# Side-chain swaps in an antibody Fv modelled against a DUF7344 protein

The starting design is an antibody Fv set against a largely helical surface of a DUF7344 domain-containing protein from Halomicroarcula. The target sequence may cover just one domain of that protein.

Target: MAAQRSEPGPDELPERVVSDFLSADTCRVALSILDERGEPMVVEDLATAVVAARDDVAASDVTDGDRAAVCEELYDEHIPKLTATGVLSYDSMLGTVTLLRRGLVGRGRA

Starting design: VH: QVQLLQSGAELVRPGSSVKISCKASGYTFTDFFIHWVKQRPGQGLEWIGQIDPGTDRTHYNGNFRDKATLTADKSSSTAYMHLSSLTSEDSAVYFCARMDPNRPWLDYWGQGTLVTVSA VL: DIQMTQSPASLSVSVGETVTITCRASENIHLLLIWYQQKQGKSPQLLVYAAFFLADGVPSRFSGSGSGTQYSLKINSLQSEDFGSYYCQHLNLRRGTFGAGTKLEIK

Computed backbone of the complex, before any changes:
């Protein structure tokens, strides 16, 4: 059995950390997309969905440059913070992310 | 138990090259990134770069892009760093360290490999 | 690449004092800041991750703070086992940069 590191649970995330996640537009939109979809997403596909949502365009109209810029932002800034706090898991072999903590972005009609 | 065991000390001449190994045990090698870190005597830590052994993707500190080459051998669970065109500035202890991509910090470190570049 | 400016380079302090070490990034690093402790002749050990969170087993006298480009490690009521060197690091999935380090010595 592999030992697990102790990570903060949903009840242990400081409000300032959650507010930081939600104040970054790319991060907030990415979390909303993952929450709505409810399944793992390839990071490049998530980046496409983020651009599409932010720019109000069809995914097929997202340029390679816009996708790449959001993809870089996800890898450099958001994914590391979200994995370190237990919000996401990242599969480096598949290049996918999976949301572990639902409901951080209260946008659903549940 | 997790262990990163590095190859032994190297004494080399200027202009030559050296290859340092880092053998991992106690975990699934391809699930974790391997980082390399330089520490000159009495000095601080300097990040060289990282490799994902599962995909062979690498990223380097720009200062080391023409100096260091990182590789990994999945069959032997061993990461390697090749240092080229050695100068006295390259004399240092070199560490390997691992990182869970879902826990981006360096949790286990090798014992270090001393490289001495001497005319 | 990102530059990390760590200060002070060294401190000479007594047991029981409070110490603050700072780290400034050349650009916004978005809380992707780690603190390590390195004892003489040993490999570094993790103290703080994501700027704020203590690693398992780290005493509560350690705390991390900051945002944007400015970060700090504070050690309250210093103990004899706290002497050594401290490094900040910016680390994400593609880049990693250490500060120059702070040597904490007994006065």
């Amino acid at each position: 059995m592999a030992a697990q590191r102790s990570e903060p649970g949903p009840d242990e995330l400081p409000e300032r950390v959650v507010s930081d996640f939600l104040s970054a537009d790319t991060c907030r939109v990415a979390l909303s997309i993952l929450d709505e979809r409810g399944e793992p997403m390839v990071v490049e596909d998530l980046a496409t969905a983020v651009v599409a949502a932010r720019d109000d365009v069809a995914a097929s109209d997202v340029t390679d440059g816009d996708r790449a810029a959001v993809c870089e932002e996800l890898y450099d800034e958001h994914i590391p913070k979200l994995t370190a706090t237990g919000v996401l898991s990242y599969d480096s072999m598949l290049g996918t992310v999976t949301l572990l903590r639902r409901g951080l972005v209260g946008r659903g009609r549940a | 138990q997790v262990q990163l065991l590095q190859s032994g000390a190297e004494l080399v001449r200027p202009g030559s090259s050296v290859k340092i190994s880092c053998k991992a045990s106690g975990y699934t090698f391809t699930d974790f990134f391997i980082h390399w870190v330089k520490q000159r005597p009495g000095q601080g830590l300097e990040w060289i770069g990282q490799i994902d052994p599962g995909t062979d993707r690498t990223h380097y500190n720009g200062n080391f892009r023409d100096k260091a080459t990182l590789t990994a051998d999945k069959s032997s669970s061993t990461a390697y760093m090749h240092l080229s065109s050695l100068t006295s500035e390259d004399s240092a202890v070199y560490f390997c360290a691992r990182m869970d991509p879902n826990r981006p910090w360096l949790d286990y470190w090798g014992q270090g490999t001393l490289v001495t570049v001497s005319a | 690449d990102i530059q990390m400016t760590q200060s002070p380079a060294s401190l000479s302090v007594s047991v029981g004092e409070t110490v603050t070490i700072t780290c400034r990034a050349s650009e916004n690093i978005h809380l992707l800041l780690i603190w390590y402790q390195q004892k003489q002749g040993k490999s570094p050990q993790l103290l703080v991750y994501a700027a704020f969170f203590l690693a398992d087993g780290v005493p509560s006298r350690f705390s991390g703070s900051g945002s944007g480009t400015q970060y700090s490690l504070k050690i309250n009521s210093l103990q004899s086992e706290d002497f050594g060197s401290y490094y900040c690091q910016h680390l994400n999935l593609r880049r990693g940069t250490f500060g120059a380090g702070t040597k904490l010595e007994i006065k």

All structures and binding effects here come from calculation, so none should be taken as an experimental result. Numbering runs sequentially along each chain, with no antibody scheme applied. Binder residues carry a VH or VL label, and unlabelled residues belong to the target.

CDR-L1 and CDR-L3 lie along the target helix that runs from E72 to T85. CDR-H3 reaches from that helix to the strand at S89 and Y90. Toward the edges, CDR-H1 and CDR-H2 meet the loop at S92 and M93, while CDR-L2 rests near P14 and R16.

## VL H30W

VL H30, in CDR-L1, hydrogen bonds to E77 and lies against E77 and K81. Tryptophan is predicted to be tolerated, and the starting design remains the running best.

The indole keeps those interactions and also reaches A24. Both rings can donate a hydrogen bond, which may explain why they serve about equally.

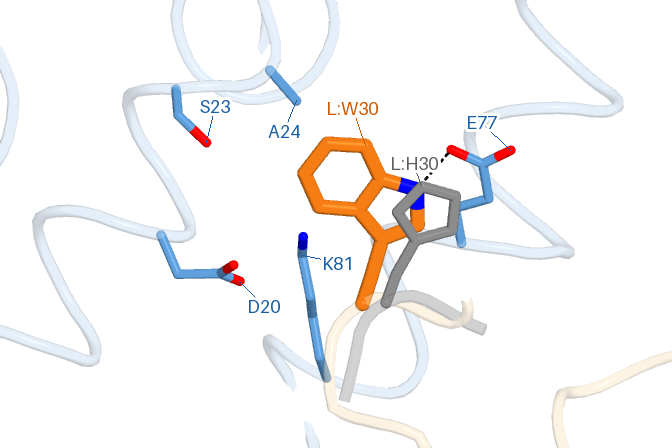
VL H30W near A24, E77 and K81, with the old side chain gray, the new one orange and target residues blue. These views use one predicted model apiece and draw its polar contacts as dashes; the text goes by what most predictions agree on, which may be fewer bonds.

## VL F53Y/D56S

In CDR-L2, VL F53 rests on P14 and VL D56 only grazes R5. The calculation is indifferent to this pair, and neither swap is kept.

The tyrosine just brushes E12 and P14, and the serine just brushes Q4. Little contact is at stake on either side of the exchange.

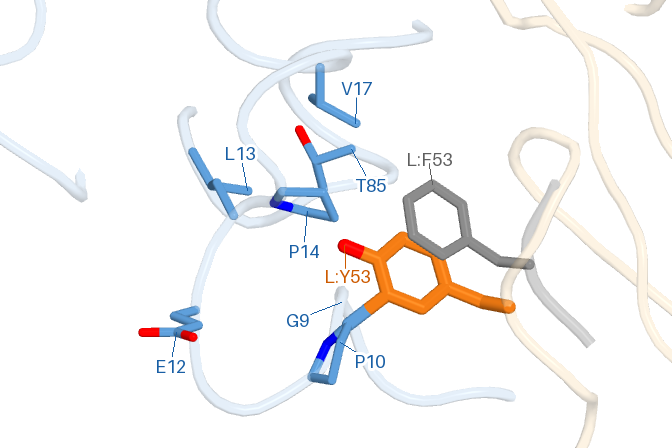
VL F53Y with nearby target residues including E12, P14 and V17.

## VH W105L

VH W105, in CDR-H3, sits against A84. The leucine variant is predicted to bind worse and is dropped.

It has no reliable placement on the target, so there are no new contacts to read. The broad indole may fill space or brace the loop in a way leucine cannot.

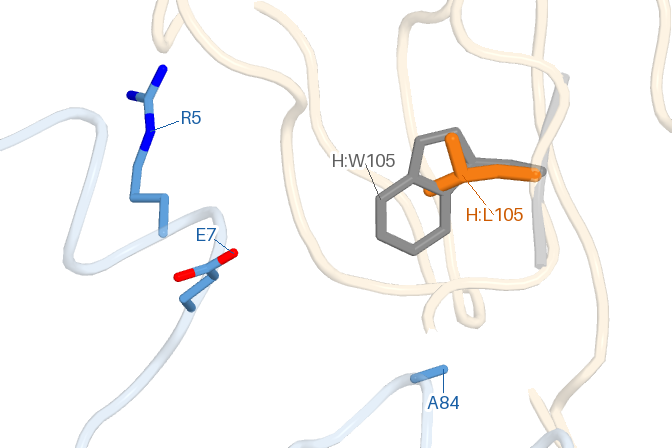
VH W105L with R5, E7 and A84.

## VH D107R

VH D107, near the end of CDR-H3, has no consistent contact with the target. Reversing its charge ranks about the same, leaving the running best unchanged.

Arginine finds no lasting partner either. VL L31 picks up K81 elsewhere, but position 107 seems to lie outside the working interface.

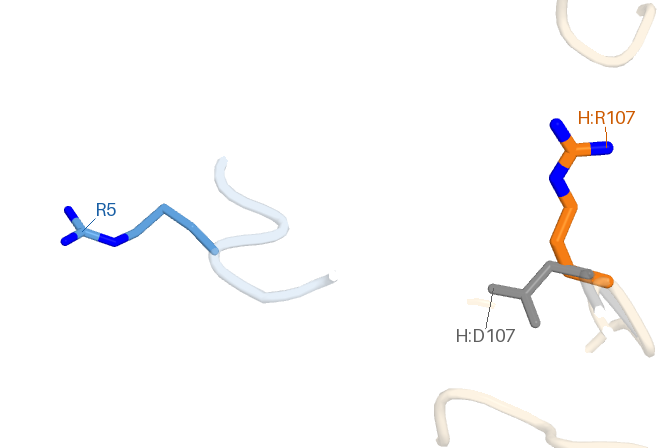
VH D107R with target R5.

## VH N102T

VH N102 lies against T83, S89 and Y90, and hydrogen bonds to the Y90 backbone. Threonine is predicted to be severely damaging and is discarded.

The model cannot settle on a position for this variant. An asparagine amide is well suited to pairing with exposed strand backbone, and the shorter, branched threonine probably cannot reproduce that geometry.

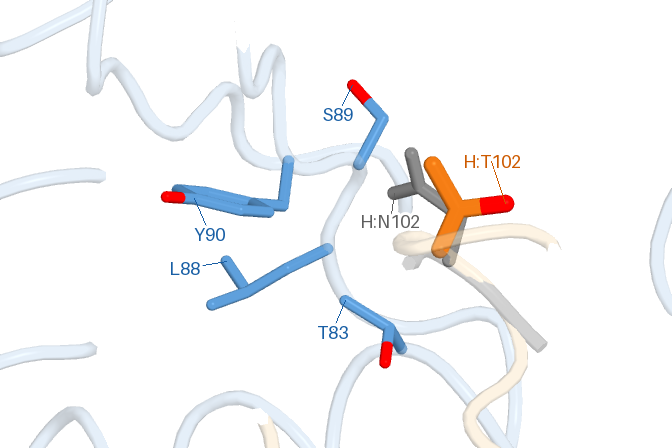
VH N102T beside T83, L88, S89 and Y90.

## VL L93Y

VL L93, in CDR-L3, nestles among Y75, I79 and Y90, a hydrophobic patch between helix and strand. Tyrosine is strongly favored by the calculation, and this variant becomes the running best.

The ring keeps all those neighbours and adds P80. Next door, VL R94 leaves Y75 and forms a salt bridge with E72, while VH P101 gains S92. A large aromatic side chain likely covers the patch more fully than leucine does.

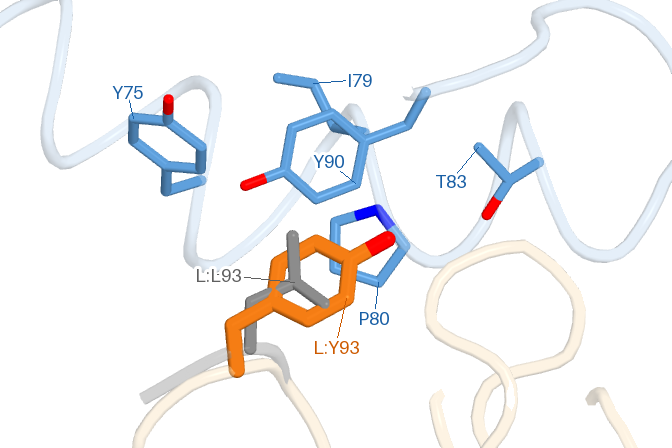
VL L93Y among Y75, I79, P80, T83 and Y90.

## VH D52H

VH D52, in CDR-H2, makes only glancing contact with S92. With histidine here the design is predicted to bind better, so the swap joins VL L93Y in the running best.

The imidazole hydrogen bonds to S92 and lies against S92 and M93. VH F33 gives up S92, while VH W105 and VL Y49 gain R5. Histidine plausibly suits this loop by offering a polar group to the serine and a flat face to the methionine.

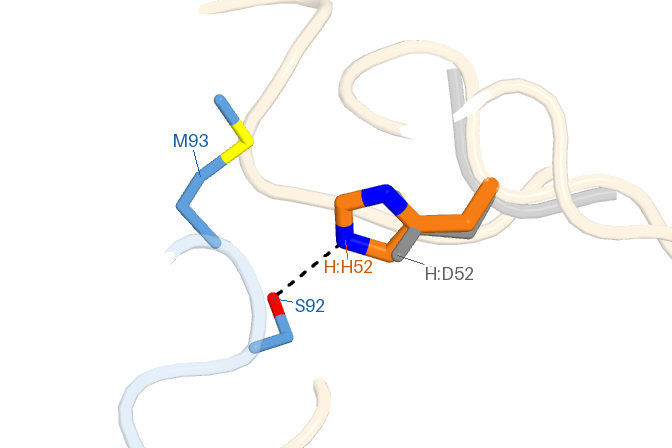
VH D52H next to S92 and M93.

## VL F53R/N92Y

VL F53 now touches P14 and T85. VL N92, in CDR-L3, hydrogen bonds to the D76 backbone and sits against D76 and P80. Together the swaps rank far worse, and both are set aside.

The arginine trades its packing for a hydrogen bond to the D11 backbone. The tyrosine stays against D76 and P80 but lacks the backbone bond, and VL H30 loses its hydrogen bond to E77. Either swap could be responsible, or both.

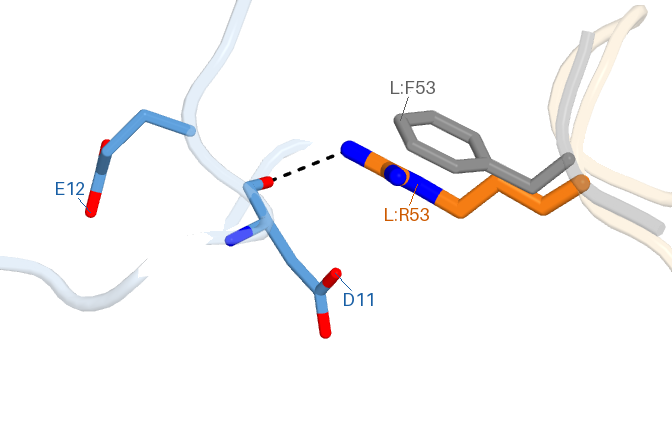
VL F53R near D11 and E12, with the old binder superimposed on the new pose.

## VL N92K

This variant changes only VL N92, the residue bonded to the D76 backbone and touching P80. The calculation heavily disfavors lysine, so asparagine stays.

Lysine still touches D76 but loses the backbone bond and P80. VL H30 lets go of E77, and VL E27 ends up close to that like-charged residue. A positive charge might look attractive beside D76 and E77, yet a compact amide that fits the backbone appears to matter more. The tyrosine tried here lacks the same bond.

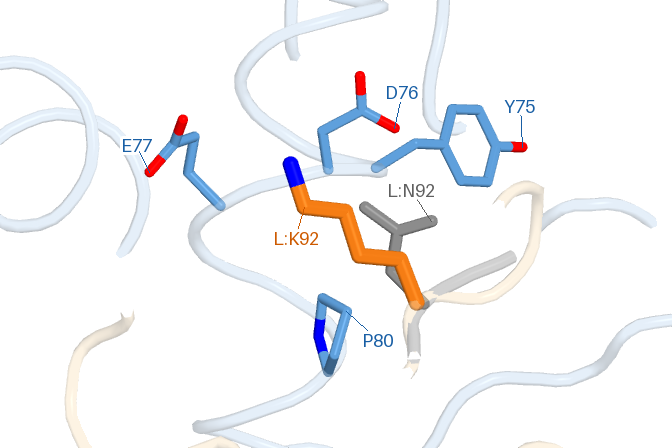
VL N92K with Y75, D76, E77 and P80.

## VH P101R/VL Y93H

VH P101 rests on Y90 and S92, and VL Y93 covers Y75, I79, P80 and Y90. Replacing both is predicted to be highly damaging, and the running best stands.

No trustworthy pose emerges. Arginine may disturb a loop shape set by proline, and histidine is smaller and more polar than tyrosine, but this variant cannot separate those effects.

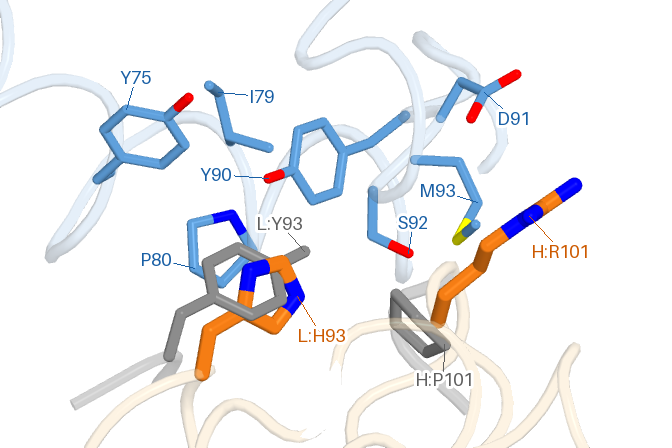
VL Y93H and VH P101R around Y75, I79, P80, Y90 and S92.

## VL Y93L

Here VL Y93, on its patch of Y75, I79, P80 and Y90, returns to the original leucine while VH H52 stays. The reversion is predicted to bind much worse, and tyrosine is retained.

Leucine touches the same residues, so a list of neighbours does not explain the gap. Elsewhere, VH P104 loses A84, VH W105 loses R5 and VL H30 loses a backbone hydrogen bond to K81. The ring may fill the patch better and help seat the surrounding loops.

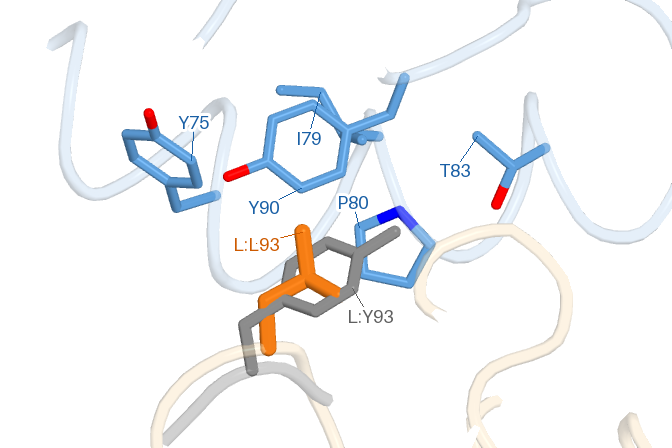
VL Y93L among Y75, I79, P80, T83 and Y90.

## VH N102Q

In the running best, VH N102 touches T83 and Y90 and bonds to the Y90 backbone. Glutamine, longer by a methylene, ranks worse and is not adopted.

It keeps the Y90 bond, touches S89 and adds hydrogen bonds from its own backbone to T83 and A84, while VH W105 loses R5. These contacts do not readily account for the decline. Taken with the threonine result, it suggests that both the amide and its reach matter.

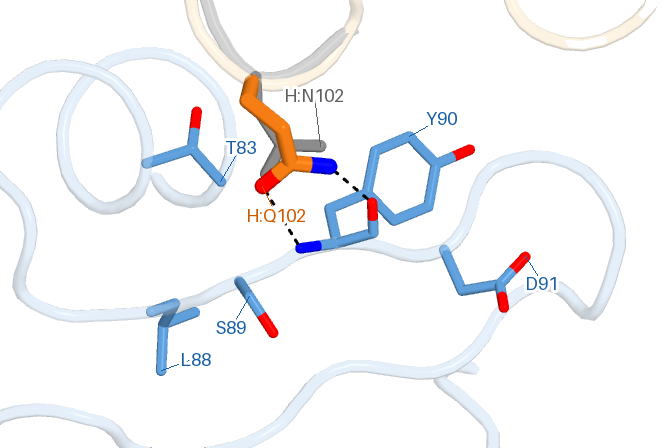
VH N102Q beside T83, S89 and Y90.

## VL H30W with VL Y93 and VH H52 in place

VL H30 now lies against E77, hydrogen bonds to it and makes a backbone hydrogen bond to K81. Tryptophan is again predicted to be tolerated, with no change to the running best.

It reproduces the histidine's interactions, which fits the even result. Elsewhere, a salt bridge between VH R103 and E7 disappears.

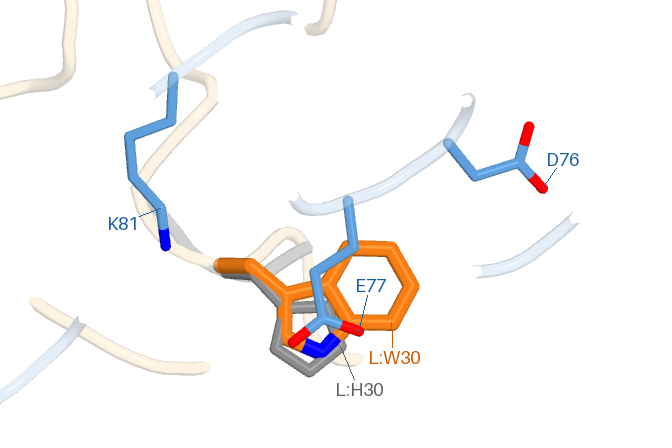
VL H30W with D76, E77 and K81.

## VL H30W/L32N

The same swap of VL H30, the partner of E77 and K81, now comes with a change at VL L32, which leans on E77, P80 and K81. The combination is predicted to be advantageous and becomes the running best.

Tryptophan keeps the hydrogen bonds and adds A24. Asparagine stays against P80 and hydrogen bonds to the backbone of E77 and K81, while VL L31 gains F21. Since VL H30W alone makes no clear difference, the gain probably comes from VL L32N, perhaps with help from the tryptophan. Its amide can engage backbone groups that a leucine side chain can only cover.

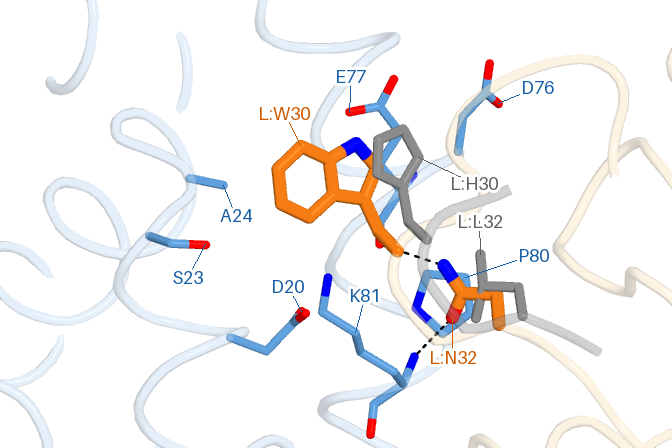
VL H30W/L32N near A24, E77, P80 and K81.

## VL D56E

VL D56 at this point touches R5 and hydrogen bonds to S6. Glutamate ranks level with the running best and is not carried forward.

The longer side chain holds no stable contact with the target. Losing those interactions at no evident cost suggests that this stretch near the target's N-terminus contributes little through VL position 56.

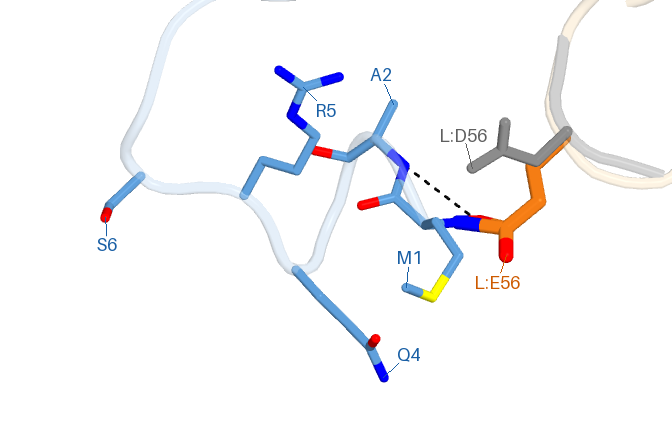
VL D56E near Q4, R5 and S6.

## VH G54N

VH G54, in CDR-H2, only skims M93. The calculation neither favors nor disfavors asparagine, so glycine remains.

The new side chain rests on M93, but VH H52 loses its packing against S92 and VL D56 loses its bond to S6. The gains and losses may simply cancel.

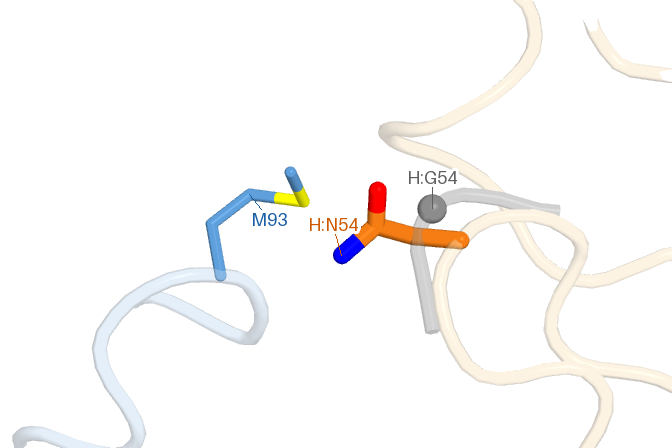
VH G54N next to M93.

## VH T30N

VH T30, in CDR-H1, has only a faint contact with M93. The asparagine variant is predicted to bind about as well, and the running best is unchanged.

Asparagine is just as marginal to M93, as expected of a position on the rim. VL D56 loses R5 and S6, again without apparent penalty.

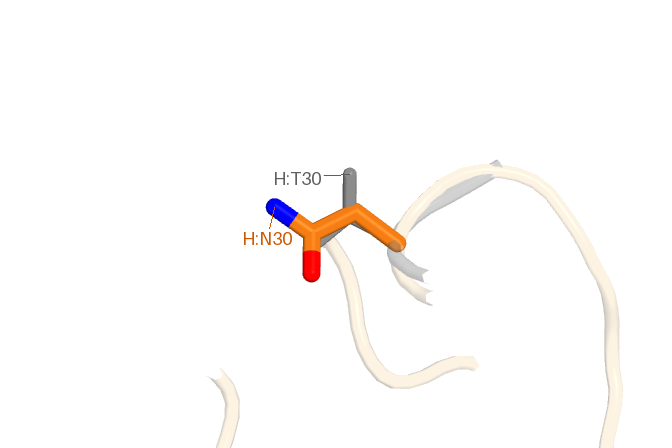
VH T30N, with no target residue close enough to be drawn.

## The resulting design

The overall best carries VH D52H and VL H30W/L32N/L93Y. It is predicted to bind far better than the starting design, and its interface is modelled with confidence.

Final design: VH: QVQLLQSGAELVRPGSSVKISCKASGYTFTDFFIHWVKQRPGQGLEWIGQIHPGTDRTHYNGNFRDKATLTADKSSSTAYMHLSSLTSEDSAVYFCARMDPNRPWLDYWGQGTLVTVSA VL: DIQMTQSPASLSVSVGETVTITCRASENIWLNLIWYQQKQGKSPQLLVYAAFFLADGVPSRFSGSGSGTQYSLKINSLQSEDFGSYYCQHLNYRRGTFGAGTKLEIK

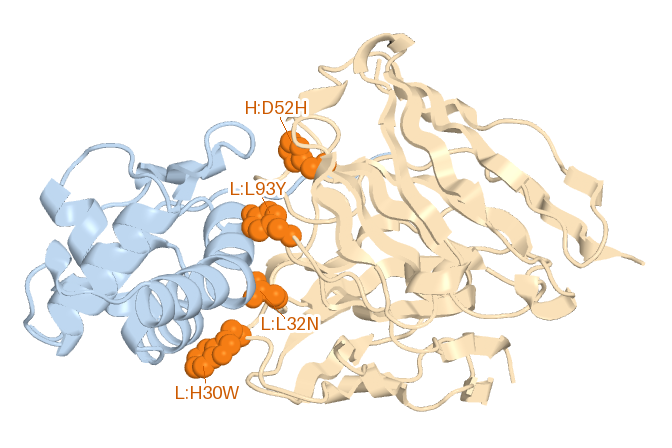
The whole final complex, with the target pale blue, the binder pale orange and the side chains that differ from the start as orange spheres.

## What this target wants from a binder

The predictions favor a large aromatic side chain on the patch formed by Y75, I79, P80 and Y90. Tyrosine at VL 93 far outranks leucine in both directions of the swap, and in the final model it also hydrogen bonds to T83.

Around that patch, they favor short amides that bond to target backbone: VH N102 to Y90, VL N92 to D76 and, with less direct evidence, VL N32 to E77 and K81. Histidine is preferred to aspartate at VH 52, facing S92 and M93, and tryptophan to leucine at VH 105. Either histidine or tryptophan at VL 30 can bond to E77. VL R94 pairs with E72 and D76 in the final model, though no variant tests it.

The calculations argue against shortening or lengthening VH N102, putting lysine at VL 92 merely because acids are nearby, or returning to leucine at VL 93. The pairs VL F53R/N92Y and VH P101R/VL Y93H are also best avoided, although the blame within each is unresolved. The swaps tried at the peripheral positions VH 30, VH 54, VH 107 and VL 56 make little predicted difference.